# Side-chain swaps in a nanobody against steroid delta-isomerase

The target is a steroid delta-isomerase from Betaproteobacteria. The site centers on a helix near its N-terminus and an adjacent acidic loop leading into a strand.

Target sequence: MENSFKIDALRGAIETLQLKYETISIATIDELVALYAMDASFKDPFNRVVGRDEIKKIFIKMFEQVDYPRFIVRQALQKDHSACLLWEFHFQFKRWDTTKKCVTGVSWLQFNEDCLVSSHTDYWDPAEGIYEHLPLIGSLMKGLKKLA

Starting nanobody (VHH): DVQLVESGGGLVQAGGSLRVSCAASGRTFSIRIMGWFRQAPGKEREFVAAIFLIIPFNYYADSVKGRFTISRDSAKNTVYLQMNSLKPEDTAVYYCAAKLPGKSLEKVDESLFDYWGQGTQVTVSS

All structures and binding effects here are model predictions, not experimental findings. Numbering is sequential along each chain and follows no antibody scheme. Each round alters the reference, the best design so far, initially the starting nanobody. Residues belong to the binder unless marked as the target's.

## Round 1

CDR3 receives valine in place of Gly102, whose backbone hydrogen-bonds to target Asp114, and leucine in place of Glu106, which forms a salt bridge with target Lys6. The variant is predicted to bind far worse, with no reliable placement on the target. Leucine cannot pair with lysine, and valine may strain the loop; either could be responsible.

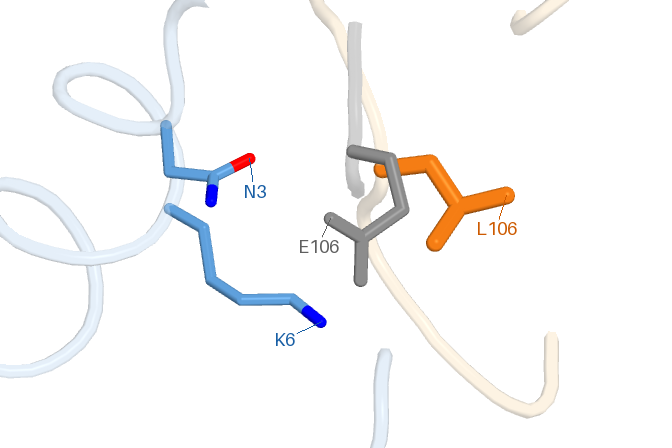
Leucine in place of Glu106, overlaid on the reference pose near target Asn3 and Lys6 (old side chain gray, new orange, target blue). Throughout, dashed lines are the polar contacts of just the one model drawn; the description keeps to bonds found in a majority of the models.

## Round 2

This round puts leucine in place of Ile33 (CDR1), which has no consistent target contact, and isoleucine in place of Pro56 (CDR2), which rests against target Thr16. Predicted binding is essentially unchanged, so the reference stays. Leu33 grazes target Phe5, and Ile56 adds a backbone hydrogen bond to Thr16. Possibly offsetting this, Ile54 loses target Leu116 and Leu105 loses target Glu113.

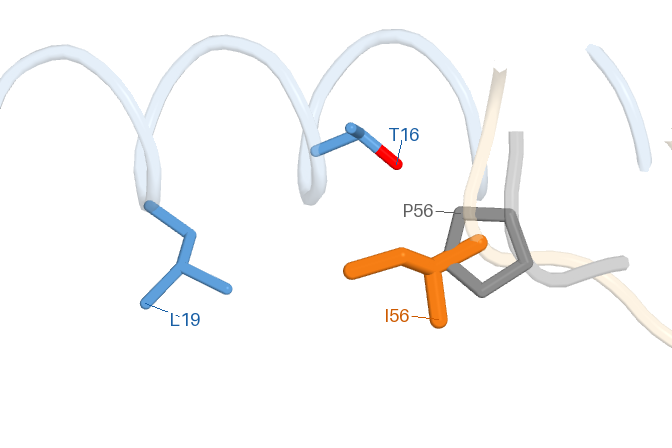
Isoleucine in place of Pro56, with target Thr16 and Leu19.

## Round 3

The swaps are leucine in place of Gly102, the backbone partner of target Asp114, and phenylalanine in place of Leu105, which lies against target Phe5, Lys6 and Glu113 and hydrogen-bonds to the last through its backbone. The pair is computed to be strongly unfavorable. No dependable complex emerges, perhaps because the added bulk crowds CDR3 against the acidic loop.

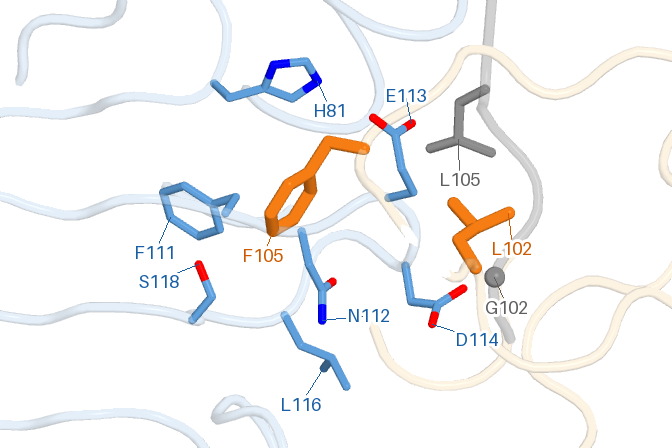
Leucine at 102 and phenylalanine at 105, overlaid on the reference pose near target Glu113, Asp114 and Leu116.

## Round 4

CDR3 takes tyrosine in place of Leu112, which contacts target Phe5. This variant is predicted to bind much worse, and its position on the target is uncertain. A larger, hydroxyl-bearing ring probably fits poorly among the hydrophobic side chains around Phe5.

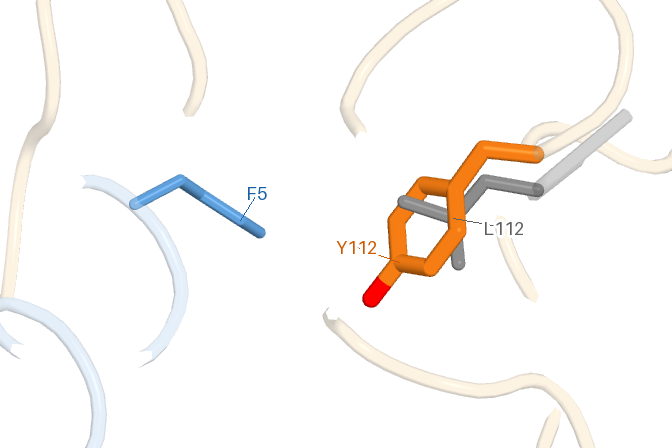
Tyrosine in place of Leu112, with target Phe5.

## Round 5

The swap is threonine in place of Phe52, a CDR2 residue lying against target Phe5 and Ala9. It is computed to be highly unfavorable, leaving no credible binding geometry. Lost ring packing may contribute, or the branched threonine may not suit this loop.

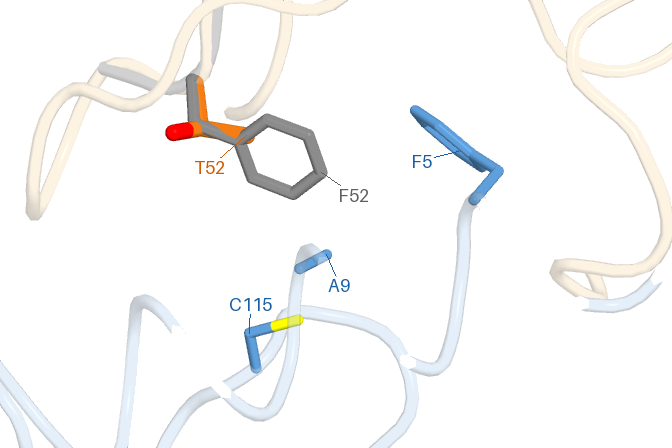
Threonine in place of Phe52, overlaid on the reference pose near target Phe5, Ala9 and Cys115.

## Round 6

Here the binder has glutamate in place of Gly102, whose backbone bonds to target Asp114. The design is predicted to bind far worse and cannot be placed reliably. Charge repulsion is possible, but valine and leucine also appear here in unfavorable variants, suggesting that the loop needs glycine's small size or backbone freedom.

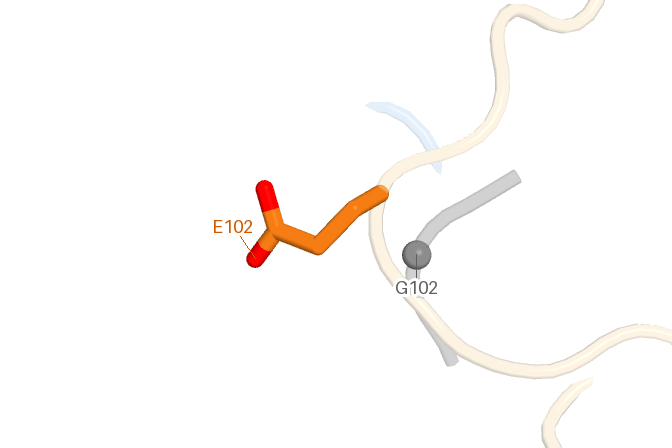
Glutamate in place of Gly102, with no target residue near enough to draw.

## Round 7

This round combines glutamate in place of Ile55, which sits against target Ala13 and Cys115, with asparagine in place of Lys103, which only brushes target Glu113. Together they are computed to be very unfavorable, and the docking is uncertain. Burying a carboxylate on a nonpolar patch is a plausible cost, though removing a positive charge near the acidic loop may also matter.

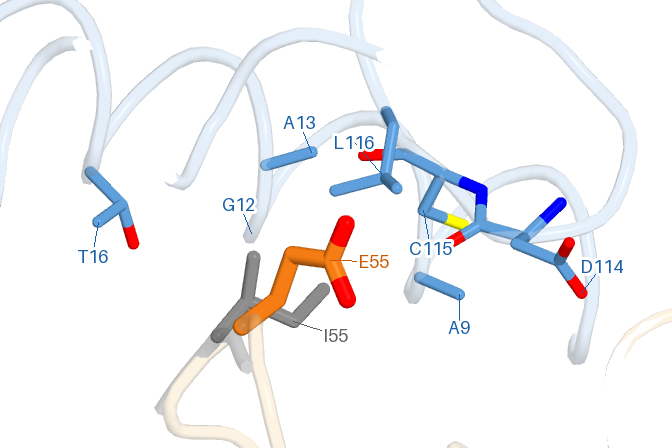
Glutamate in place of Ile55, overlaid on the reference pose near target Ala9, Ala13 and Cys115.

## Round 8

CDR3 carries tyrosine in place of Pro101, which makes only glancing contact with target Asp114. The result is predicted to bind much worse, without a well-defined complex. So light a contact does not explain this; proline may help shape the loop that presents Gly102.

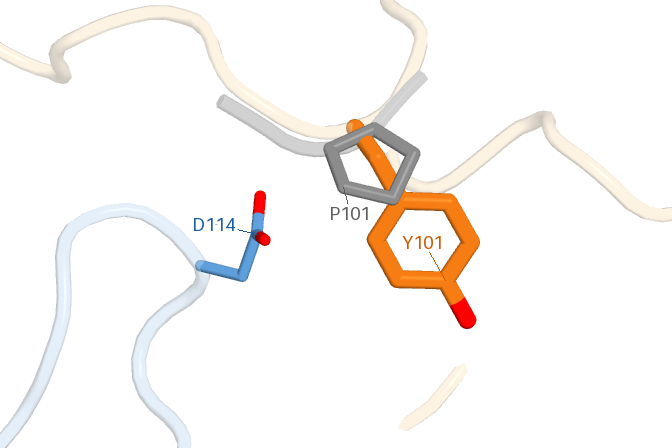
Tyrosine in place of Pro101, with target Asp114.

## Round 9

CDR2 receives leucine in place of both Phe57, which covers target Phe5, Asp8 and Ala9, and Tyr59, which also meets Phe5. The double swap is computed to be strongly unfavorable, and no trustworthy arrangement results. Flat rings may cover this helix face better than leucines do.

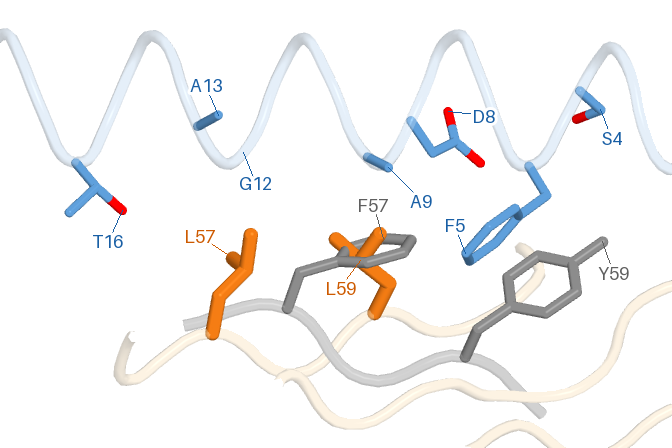
Leucines in place of Phe57 and Tyr59, with target Ser4, Phe5, Asp8 and Ala9.

## Round 10

The swaps are leucine in place of Ser104, which skims target Glu113, and isoleucine in place of Leu112, a neighbor of target Phe5. This design is predicted to bind far worse, with its placement unresolved. Altered branching beside Phe5 or a hydrophobic group near Glu113 could be the cause.

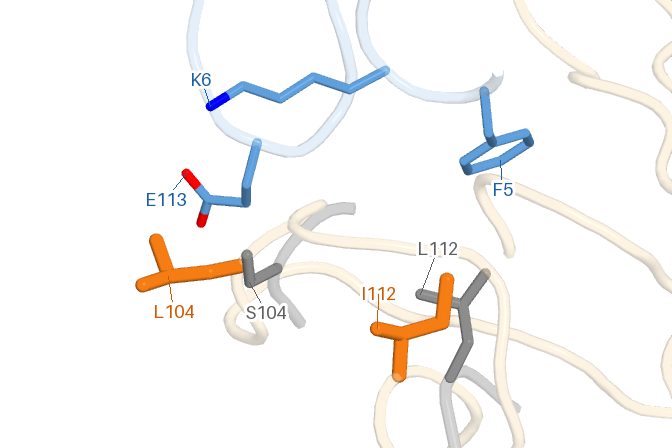
Leucine at 104 and isoleucine at 112, with target Phe5, Lys6 and Glu113.

## Round 11

CDR3 takes glycine in place of Leu100, which is marginally in contact with target Asp114. The swap is computed to be about neutral and is not kept. Glycine remains just as peripheral, while Arg32 gains a salt bridge to Asp114. The leucine side chain apparently contributes little.

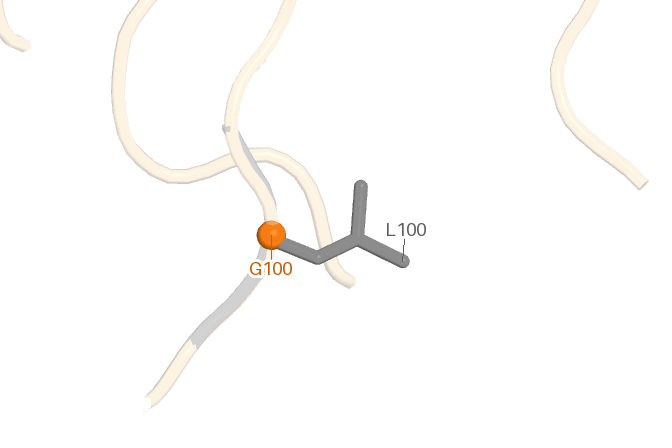
Glycine in place of Leu100, with no target residue within drawing range.

## Round 12

This round pairs asparagine in place of Leu100, at the fringe of target Asp114, with isoleucine in place of Leu112, against target Phe5. The variant is predicted to bind much worse and has no dependable orientation. Isoleucine is the likelier cause, since it recurs from round 10 and position 100 tolerates glycine, but it is never tested alone.

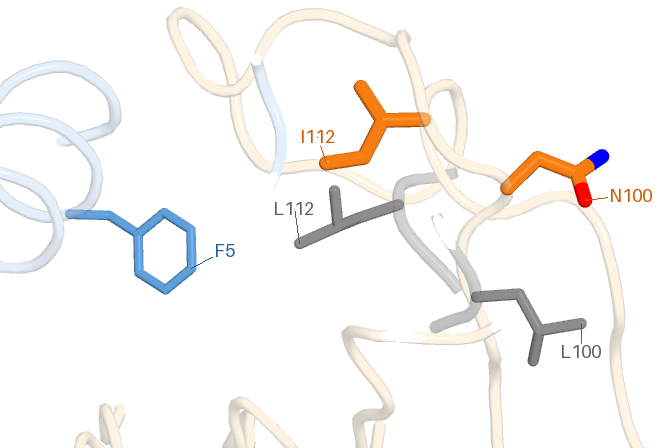
Asparagine at 100 and isoleucine at 112, with target Phe5.

## Round 13

The binder has aspartate in place of Glu106, which lies along target Lys6 and pairs with its charge. Predicted binding stays about level, and the reference stands. The shorter acid gives up the packing but keeps the salt bridge, suggesting that charge matters more than length.

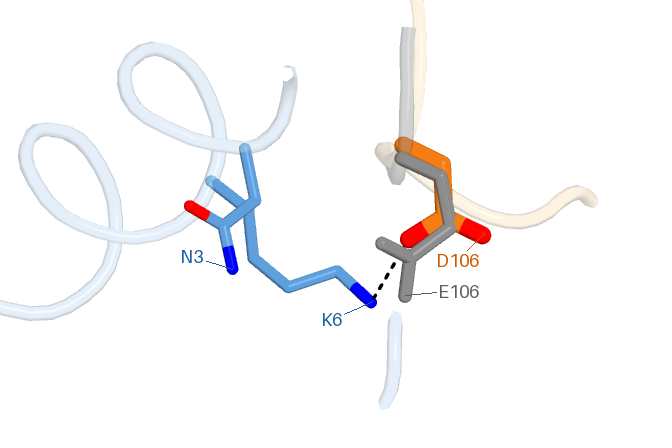
Aspartate in place of Glu106, with target Asn3 and Lys6.

## Round 14

The swaps are lysine in place of Arg32 (CDR1), which leans on target Asp114, and lysine in place of Glu106, the salt-bridge partner of target Lys6. The combination is computed to be unfavorable. Lys32 hardly reaches Asp114 and Lys106 only grazes target Glu2, although Ile55 gains target Gly12. Reversing the charge beside Lys6 is a likely cost, but the swaps are not separated.

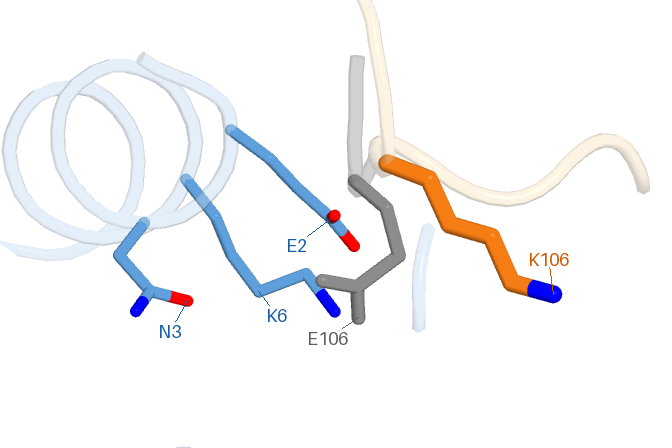
Lysine in place of Glu106, with target Glu2, Asn3 and Lys6.

## Round 15

CDR2 receives serine in place of Phe52, which contacts target Phe5 and Ala9, and isoleucine in place of Pro56, which contacts target Thr16. The design is predicted to bind better and becomes the reference.

Ser52 makes no consistent contact, while Ile56 touches Thr16 and hydrogen-bonds to it through the backbone, which has an amide hydrogen that proline lacks. Ile55 gains target Ala9 and Gly12, Arg32 forms a salt bridge with target Asp114, and Leu105 loses target Glu113. Given rounds 2 and 5, the two swaps may work together to reseat CDR2 on the helix; neither can be credited alone.

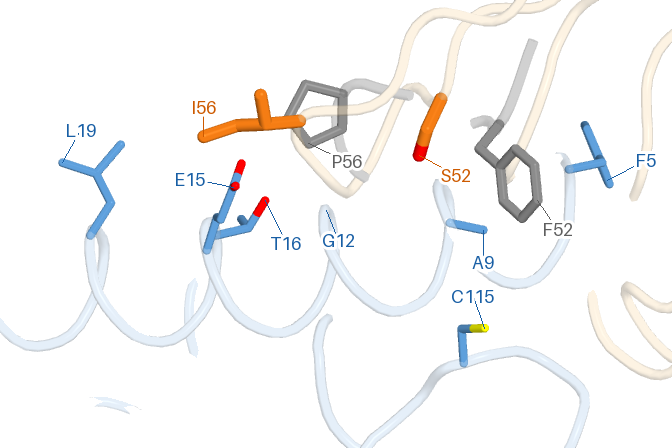
Serine at 52 and isoleucine at 56, with target Phe5, Ala9, Gly12 and Thr16.

## Round 16

CDR1 takes histidine in place of Arg32, which now pairs with target Asp114 and touches target Leu116, but also lies near the positive charge of target Arg52. The swap is computed to be strongly favorable and is carried forward.

His32 hydrogen-bonds to Asp114 and rests against both it and Leu116. Ala50 gains target Phe5, and Ile54 reaches target Ala34 and Leu35. A compact, mostly neutral ring probably satisfies Asp114 while relieving repulsion from Arg52.

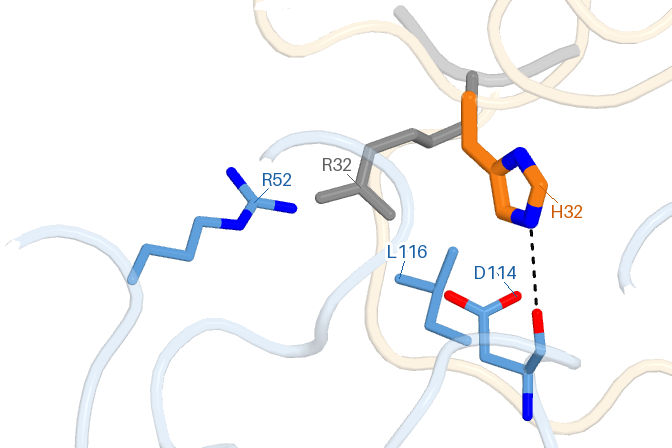
Histidine in place of Arg32, with target Arg52, Asp114 and Leu116.

## Round 17

The swap is leucine in place of Tyr59, which in the current reference hydrogen-bonds to target Ser4 and lies against both Ser4 and Phe5. This variant is predicted to bind worse and is set aside. Leu59 keeps only Phe5. Ile56 gains target Gly12, but Ala50 loses Phe5 and Ile55 loses Gly12 and target Thr16. Tyrosine's hydroxyl and reach likely help position CDR2.

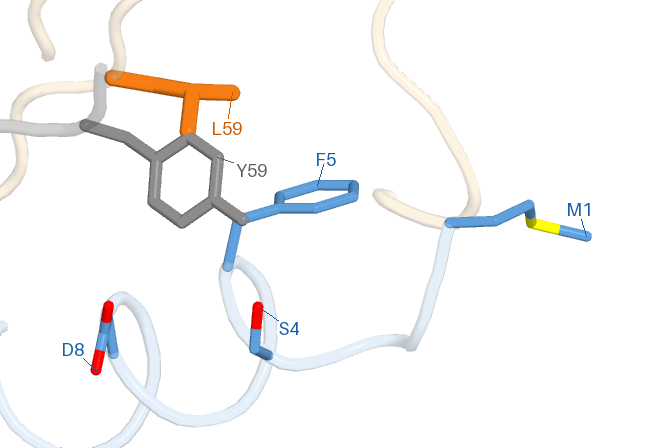
Leucine in place of Tyr59, with target Ser4, Phe5 and Asp8.

## The resulting design and the target's preferences

The best design comes from round 16 and carries His32, Ser52 and Ile56. It is predicted to bind far better than the start, with a confidently modelled interface.

Final sequence: DVQLVESGGGLVQAGGSLRVSCAASGRTFSIHIMGWFRQAPGKEREFVAAISLIIIFNYYADSVKGRFTISRDSAKNTVYLQMNSLKPEDTAVYYCAAKLPGKSLEKVDESLFDYWGQGTQVTVSS

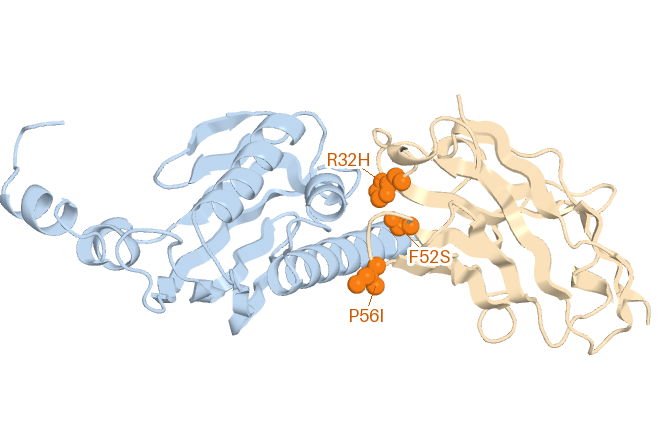
The final complex, with the target pale blue, the binder pale orange and side chains that differ from the start as orange spheres.

The predictions favor a hydrophobic enclosure for target Phe5, supplied by Ile33, Ala50, Phe57, Tyr59, Leu105, Val108 and Leu112, with Tyr59 also bonding to target Ser4. Further along the helix, they favor nonpolar Ile55 and a backbone hydrogen bond from Ile56 to target Thr16, in combination with Ser52.

At target Asp114, the preferred partners are Lys99, the Gly102 backbone and histidine at 32, which avoids a positive charge beside target Arg52. Target Lys6 appears to suit an acid of either length at 106.

The predictions argue against replacing Pro101 or Gly102 with bulkier residues, tyrosine at 112, leucine at 59 and threonine alone at 52. On the weaker evidence of paired swaps, they also discourage isoleucine at 112, a charge at 55 and loss of the acid at 106.